User: The target is a putative oxidoreductase from Pseudomonadota, and the binder is an antibody Fv, with VH and VL each numbered sequentially.
Target: MQETKTGGAVVNISSTSAVSGDGPAHYCASKAALMGLTRGMAKELAPQGIRVNTLVPGPTNTPMMQGIPQEWADAIIKGVPMGRMAEPDDIAKVAVFLASDDSGFVTGQNVAVNGGSAFL
Starting design: VH: QVQLQQSDAELVKPGASVKISCKASGYTSTKNKVHWAKQKPEQGLEWIGYIDPSDGSTKYNEKFKGKATLTADKSSSTAYMQLNSLTSEDSAVYFCKRGYLDHWGQGTTLTVSS VL: DIQMTQSPASLSVSVGETVTITCRASENVNNVLAWYQQKQGKSPQLLVYAAIFLADGVPSRFSGSGSGTQYSLKINSLQSEDFGSYYCQHLRKVPYTFGGGTRLEIK

Co-folded model of the target and the binder:
Amino acid sequence: MQETKTGGAVVNISSTSAVSGDGPAHYCASKAALMGLTRGMAKELAPQGIRVNTLVPGPTNTPMMQGIPQEWADAIIKGVPMGRMAEPDDIAKVAVFLASDDSGFVTGQNVAVNGGSAFL
Amino acid sequence: QVQLQQSDAELVKPGASVKISCKASGYTSTKNKVHWAKQKPEQGLEWIGYIDPSDGSTKYNEKFKGKATLTADKSSSTAYMQLNSLTSEDSAVYFCKRGYLDHWGQGTTLTVSS
Amino acid sequence: DIQMTQSPASLSVSVGETVTITCRASENVNNVLAWYQQKQGKSPQLLVYAAIFLADGVPSRFSGSGSGTQYSLKINSLQSEDFGSYYCQHLRKVPYTFGGGTRLEIK
């Protein structure tokens, strides 16, 4: 799990999917802990005007993912309803949104950015 | 669905050669490499090599160079592994596998006995 | 050649327990790694590919993790049908070596 602090916002990034796509099975145990931490911190820090959210990326086209056999890459993409892996920029845009005033009323949330490959 | 059918079990004498086949049914693509592996009783798996049926090119684990020869027949979707100069150390189950996601063949048991 | 060190070699566990099997590669395999299950007398079957993705039809109680040189297969809430042997294999470069295997026996 990675954490980025920007003014009055904290954006945690799930370490299990930050540089590679992960399947739904990886969300079970770590999801419960991350949801609890995100909610607890959000409640504690909200009176100070600090928002806390967690970003949960799906399969992402990273250098690590570029080295796998094409047959494996094709199978991963088949599991993504939007028909492709995320690009790093797809993830970064949501991180910026969660860190900015544009999401000023969003706190305590786990935000999945995965093209429909899993539902939280 | 691709199904890989390997040839029947073999019982052979030391010094002989054997040729094990691996036929894909319901699948005629020549894009997928055919991999071969060896498993001795109560031992792990050893990767032997692969053949690319599209052009006949091969790669071998150095341990099996000279022992194994891989060939393929595109028209029948069949890959072959020939094992030469057999000894009791070659007694094992041999598996084929096509591609990276397909199932393995059912295995071919080779017994080399004096 | 990339060496794959798999542990434990064997394990006796009860139904319902959680099991973790590990593979260590002698050099970075960049998640080009598969996990297989082999029931006695049968051929191996793919469980996990690219270190973390479940093959079709594999129950969600199985999960893969790791990167670089360290990889794990986890089985949550073990079922009686999960006993057998488990192998990792890298496919980073020839030769595509397997781990030594883990025999999972149910108490």
Structures and outcomes alike are computed here, so any effect on binding is a prediction, not a measurement. The first trial combines VH Y100R with VL L54F. How does it do?

Advisor: It is expected to reduce affinity sharply, so the starting design stays the reference. In the reference, Y100 in CDR-H3 packs against the target's P69, E71 and W72, and its backbone hydrogen-bonds to E71 and W72. L54 in CDR-L2 only grazes the target's A25. The variant has no reliably modelled pose, so its new contacts are unknown. A plausible reason is that arginine gives up the aromatic ring beside W72, and its attraction to acidic E71 doesn't compensate. L54F came along too, so the blame isn't settled.

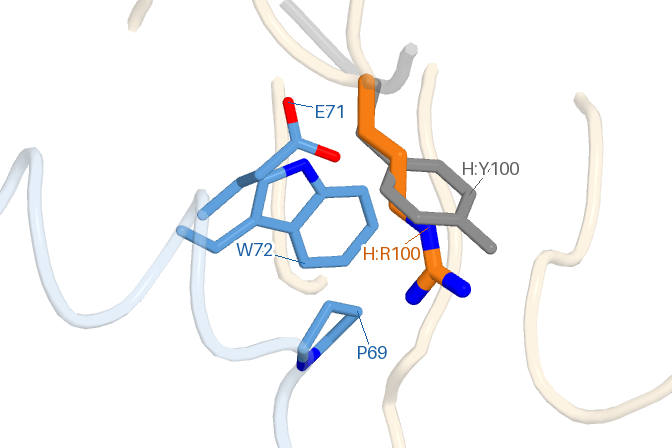
VH Y100R near target residues P69, E71 and W72, with the old side chain gray, the new one orange and the target blue. Dashes in these pictures mark polar contacts in a single prediction; the text counts only contacts that most of the models share.

User: Next, VH L101S is paired with VL V32Y. What happens to the interface?

Advisor: The variant ranks far lower, and the reference is unchanged. L101, also in CDR-H3, packs on the target's E71 and W72 and makes a backbone hydrogen bond to E71. V32 in CDR-L1 packs on P69 and W72. Serine is small and polar, so it probably fills the space by W72 less well, while tyrosine puts far more bulk at position 32. Neither effect can be separated from the other, and the model gives no dependable placement to check.

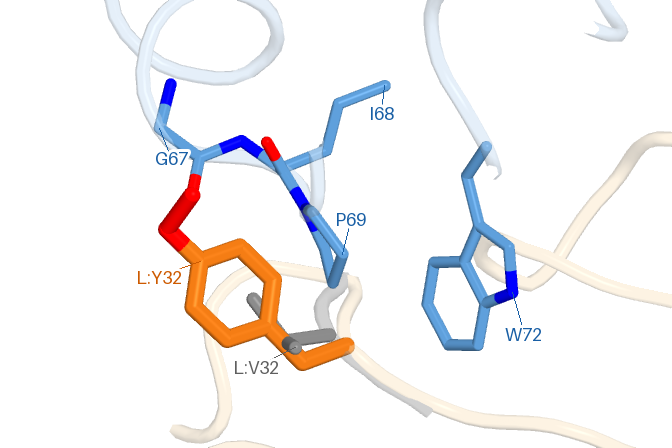
VL V32Y near target residues G67, I68, P69 and W72.

User: Now two aromatic residues of VL shrink together: Y49A and F53L. Can the light chain spare them?

Advisor: Not according to the model, which expects the pair to hurt badly; the reference holds. Y49 is a framework residue that packs on the target's W72, A75 and I76. F53 in CDR-L2 packs on M65 and I76. Alanine removes nearly all of the tyrosine's side chain, and leucine lacks phenylalanine's ring, so lost hydrophobic contact is the likely cause. The variant's pose is too uncertain to show which loss matters more.

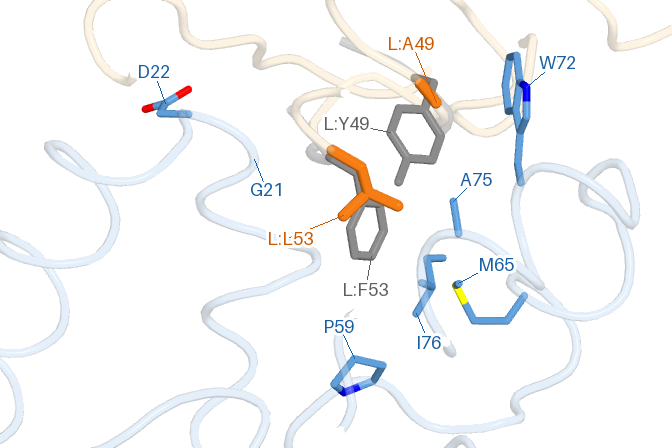
VL Y49A and F53L near target residues G21, D22, P59, M65, W72, A75 and I76.

User: What about adding aromatic bulk instead, with VH N32Y and VL L54F?

Advisor: The modelled interaction gets stronger, and this variant becomes the reference. N32 in CDR-H1 hardly meets the target's E71, whereas Y32 packs against it. On VL, L54 has only a slight contact with A25, while F54 packs on D22. Both larger side chains probably cover more of the target's surface. The two changes arrive together, so neither earns the credit alone.

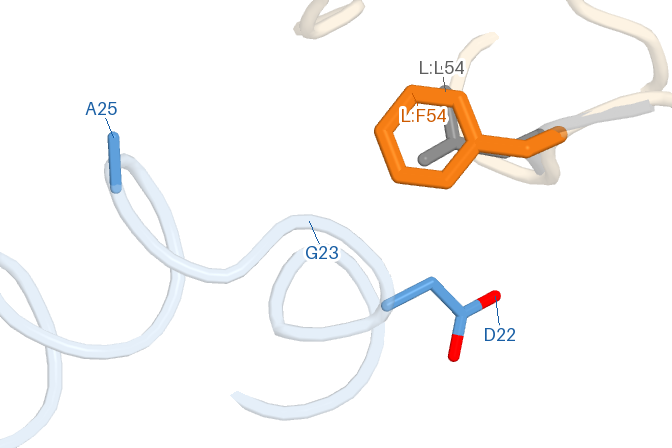
VL L54F near target residues D22, G23 and A25.

User: From that reference, VL N30G comes with VL F53Y. Does either matter?

Advisor: Together they are expected to enhance affinity, and they are carried forward. Position 30 in CDR-L1 lightly touches the target's M64 before and after. F53 packs on V19, P59 and I76; Y53 keeps P59 and I76 and swaps V19 for M65. Tyrosine retains the ring and adds a polar hydroxyl, which may suit this partly exposed edge. The whole pose also shifts, so the gain can't be pinned on one residue.

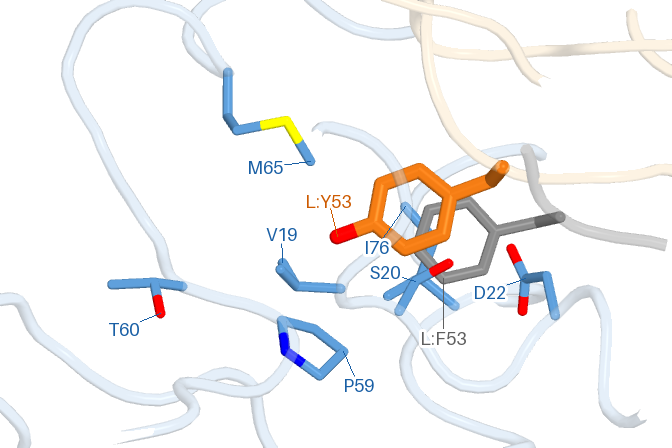
VL F53Y near target residues V19, S20, D22, P59, T60, M65 and I76.

User: Would VH G99K with VL Y49M work, given that methionine is still hydrophobic?

Advisor: This one ranks far lower, and the reference stays. G99 in CDR-H3 sits just within reach of the target's E71, where a lysine might seem welcome for its positive charge. Y49 still packs on W72, A75 and I76. Methionine is greasy but has no aromatic ring, which may be what this patch misses. With no trustworthy pose for the variant, the lysine's share of the damage remains open.

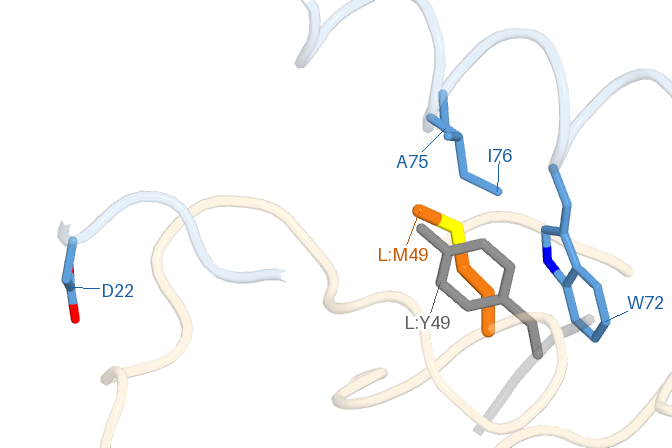
VL Y49M near target residues D22, W72, A75 and I76.

User: Suppose VL takes G30P and A50N. What changes?

Advisor: Very little: predicted affinity is about level, so the reference is kept. P30 touches M64 as lightly as G30 did. In CDR-L2, A50 packs on the target's W72, and N50 keeps that contact while adding I68. Meanwhile VL V32 loses its own packing on I68. The gain and the loss may roughly cancel.

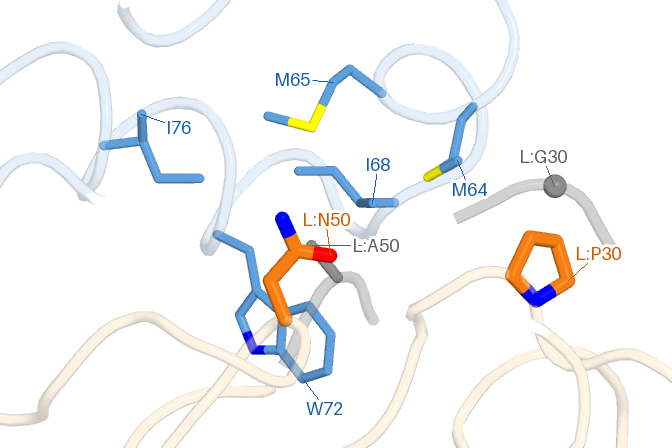
VL G30P and A50N near target residues M64, M65, I68, W72 and I76.

User: And VL G30F together with VL Y49P?

Advisor: It is expected to hurt severely, leaving the reference in place. G30 makes only a light contact with M64, but Y49 again holds W72, A75 and I76. Proline is smaller than tyrosine, has no aromatic ring and restricts the backbone, so it is a poor substitute on paper. Phenylalanine at position 30 could contribute to the drop, and the uncertain model can't rule that out.

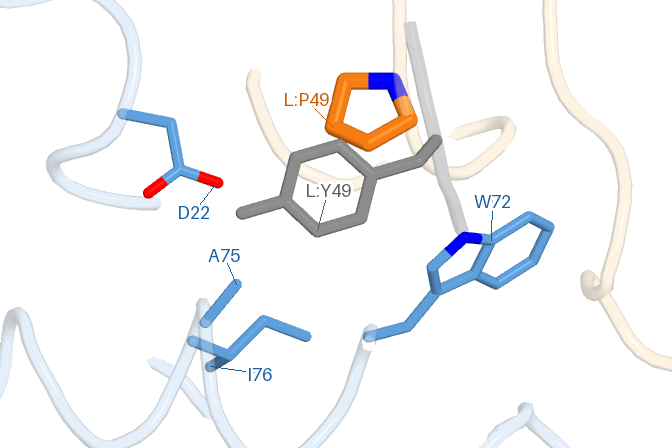
VL Y49P, laid onto the earlier design's pose, near target residues D22, W72, A75 and I76.

User: Position 50 comes up again, this time as VL A50P, alongside VL N28D. Is proline as acceptable there as asparagine?

Advisor: The modelled interaction becomes much weaker, and the reference doesn't move. N28 in CDR-L1 only brushes M64, while A50 packs on W72. Proline's rigid ring may disturb the local backbone in a way asparagine doesn't. N28D also introduces a negative charge, however, and the variant can't be placed with confidence, so A50P isn't proven to be the culprit.

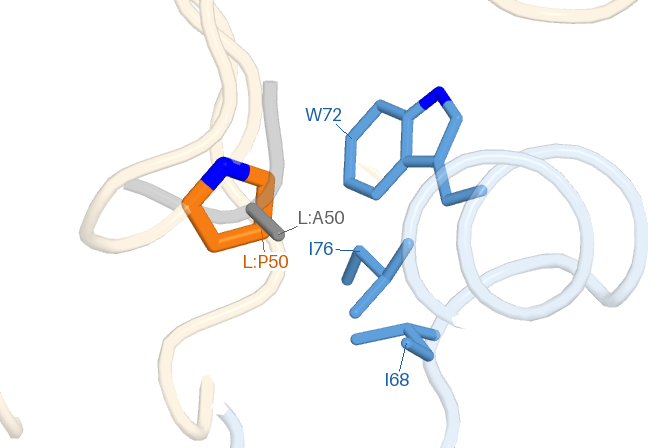
VL A50P, laid onto the earlier design's pose, near target residues I68, W72 and I76.

User: How about trimming two tyrosines, with VH Y32F and VL Y53S?

Advisor: The pair ranks lower, and the reference survives. F32 still packs on the target's E71, as Y32 did. At position 53, the tyrosine's packing on P59, M65 and I76 dwindles to a faint contact with I76. The small serine's lost coverage is the more visible explanation, though losing the hydroxyl at VH position 32 may also count.

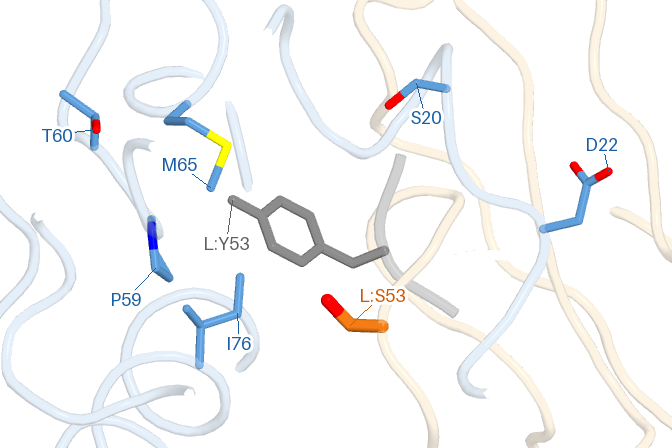
VL Y53S near target residues S20, D22, P59, T60, M65 and I76.

User: Does VL Y49V fare any better, joined by VL F54M?

Advisor: No, a large loss of affinity is predicted, and the reference remains. Y49 packs on W72, A75 and I76, whereas F54 now makes only marginal contact with A18 and D22. Valine is hydrophobic but much smaller than tyrosine and not aromatic, so it probably leaves W72 poorly covered. The variant's own contacts can't be read reliably, and F54M may add to the effect.

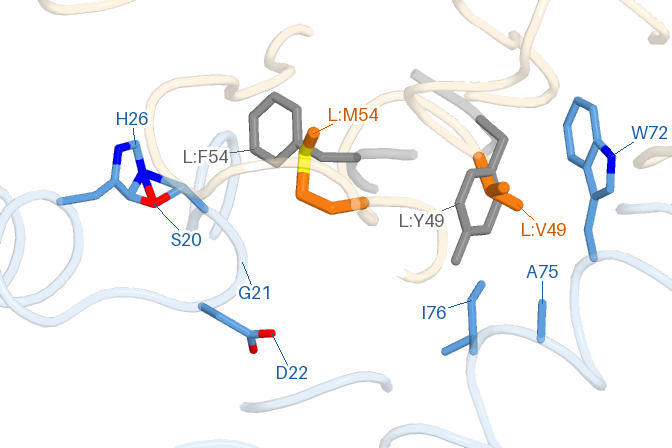
VL Y49V and F54M near target residues S20, G21, D22, H26, W72, A75 and I76.

User: Now both changes are on VH: Y32L/Y100R. What does the model show?

Advisor: It shows a much weaker interaction, so the reference stands. This time there is a pose to inspect. L32 barely meets E71, where Y32 packed. R100 keeps its backbone hydrogen bonds to E71 and W72 and still packs on P69 and W72, but no longer packs on E71. Losing aromatic surface at both positions is a reasonable explanation. The pose shifts as well, and VL V32 picks up packing on P69, which isn't enough to rescue the variant.

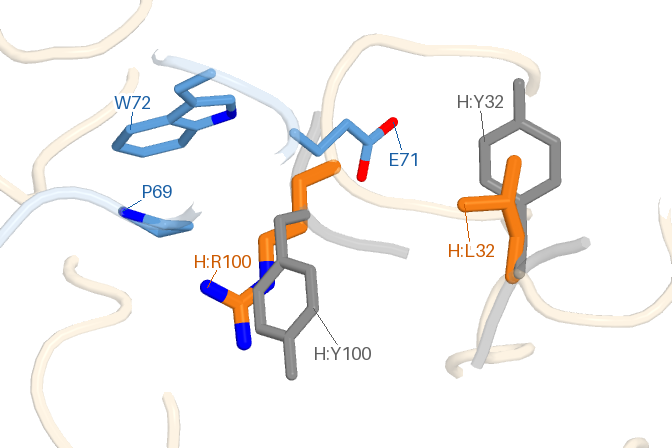
VH Y32L and Y100R near target residues P69, E71 and W72.

User: VL L33F/F54L puts a ring in CDR-L1 and returns position 54 to its original leucine. Is that a fair trade?

Advisor: It is expected to help, and the variant becomes the reference. The contacts don't explain why. F33 touches W72 as lightly as L33 did, and L54 has no steady contact with the target, where F54 had only a weak one. The benefit might come from within the antibody, but nothing here shows that, and the two changes can't be separated.

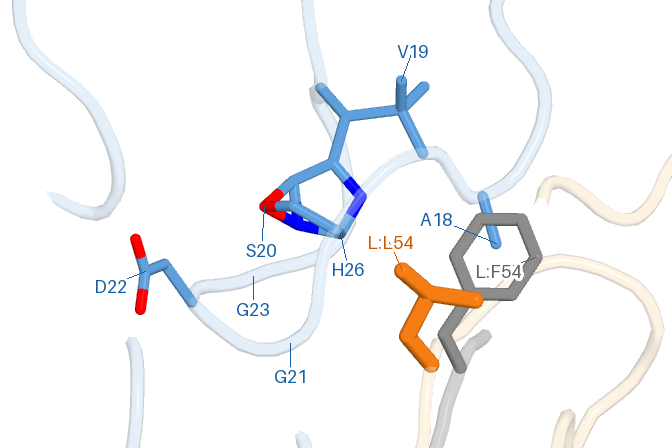
VL F54L near target residues A18, V19, S20, G21, D22, G23 and H26.

User: What do VL A55V and VL L91V do?

Advisor: The prediction is essentially flat, so the reference is retained. Position 55 in CDR-L2 has no steady target contact with either residue. In CDR-L3, L91 packs on W72, and V91 does the same while also reaching P69. Valine is smaller but still hydrophobic, which may be why it is tolerated. The pose shifts somewhat too.

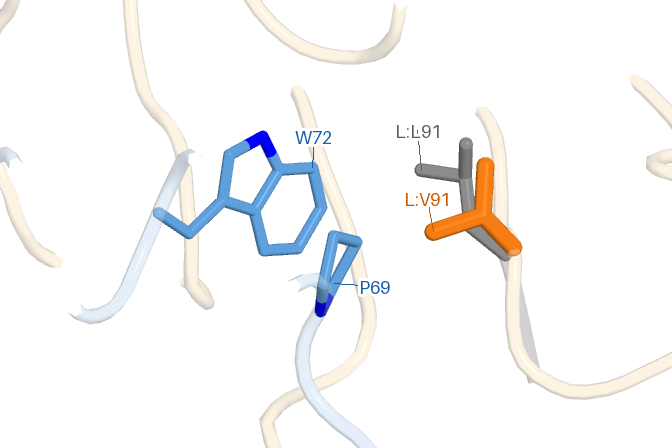
VL L91V near target residues P69 and W72.

User: And VH Y32D with VL F33L?

Advisor: This variant ranks lower, and the reference is kept. Y32 packs on E71, but D32 places a second negative charge beside that acidic residue, so repulsion is a likely factor. F33L leaves the light contact with W72 unchanged. As the pose shifts, VH L101 gains a backbone hydrogen bond to E71, but VL N31 loses its backbone-to-backbone bond with M64 and its packing on M65, and VL V32 loses G67.

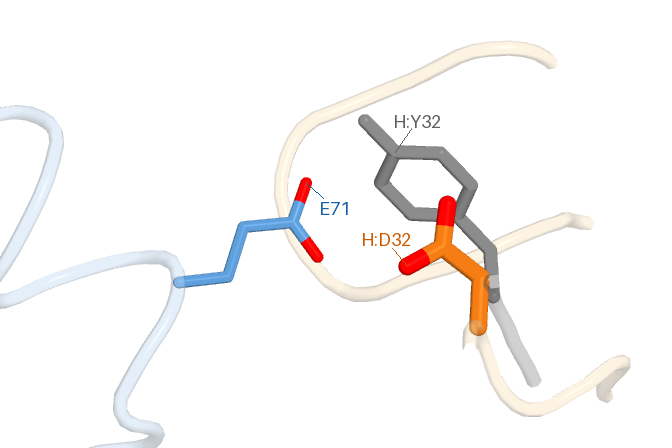
VH Y32D near target residue E71.

User: Which design comes out on top, then?

Advisor: The reference from the L33F/F54L trial is the overall best, and it ranks far above the start. It differs by VH N32Y and VL N30G, L33F and F53Y. The model is only moderately confident in its interface.
Final design: VH: QVQLQQSDAELVKPGASVKISCKASGYTSTKYKVHWAKQKPEQGLEWIGYIDPSDGSTKYNEKFKGKATLTADKSSSTAYMQLNSLTSEDSAVYFCKRGYLDHWGQGTTLTVSS VL: DIQMTQSPASLSVSVGETVTITCRASENVGNVFAWYQQKQGKSPQLLVYAAIYLADGVPSRFSGSGSGTQYSLKINSLQSEDFGSYYCQHLRKVPYTFGGGTRLEIK

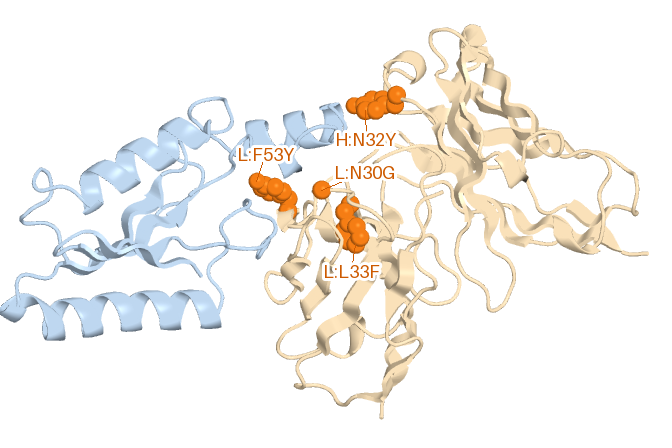
The whole final complex, with the target pale blue, the binder pale orange and the side chains that differ from the start as orange spheres.

User: What does this target want from a binder?

Advisor: The predictions favor a mostly hydrophobic, aromatic surface gathered around the target's W72, with E71 beside it.

VL Y49 looks hardest to replace. Alanine, methionine, proline and valine all rank far lower, though each came with another change. VH Y100 also seems to need its ring: arginine fails in both trials, again in company, even with E71 nearby.

At VH position 32, tyrosine packs on E71. Leucine loses most of that contact and aspartate adds like charge, so avoid an acid there. Phenylalanine keeps the packing, and its own effect is unresolved. VL position 53 favors a broad aromatic side chain against P59 and I76; leucine and serine both appear in weaker variants.

Around W72, keep VH L101 hydrophobic, as the only polar swap tried there accompanied a steep drop. VL position 91 accepts leucine or valine. VL position 50 takes alanine or asparagine, while proline is a risk. VL V32 is best left alone, since tyrosine there was part of a poor pair.

VL positions 30 and 54 touch little, so their contacts offer weak guidance. F33 is worth keeping, but the reason for its apparent benefit is unknown.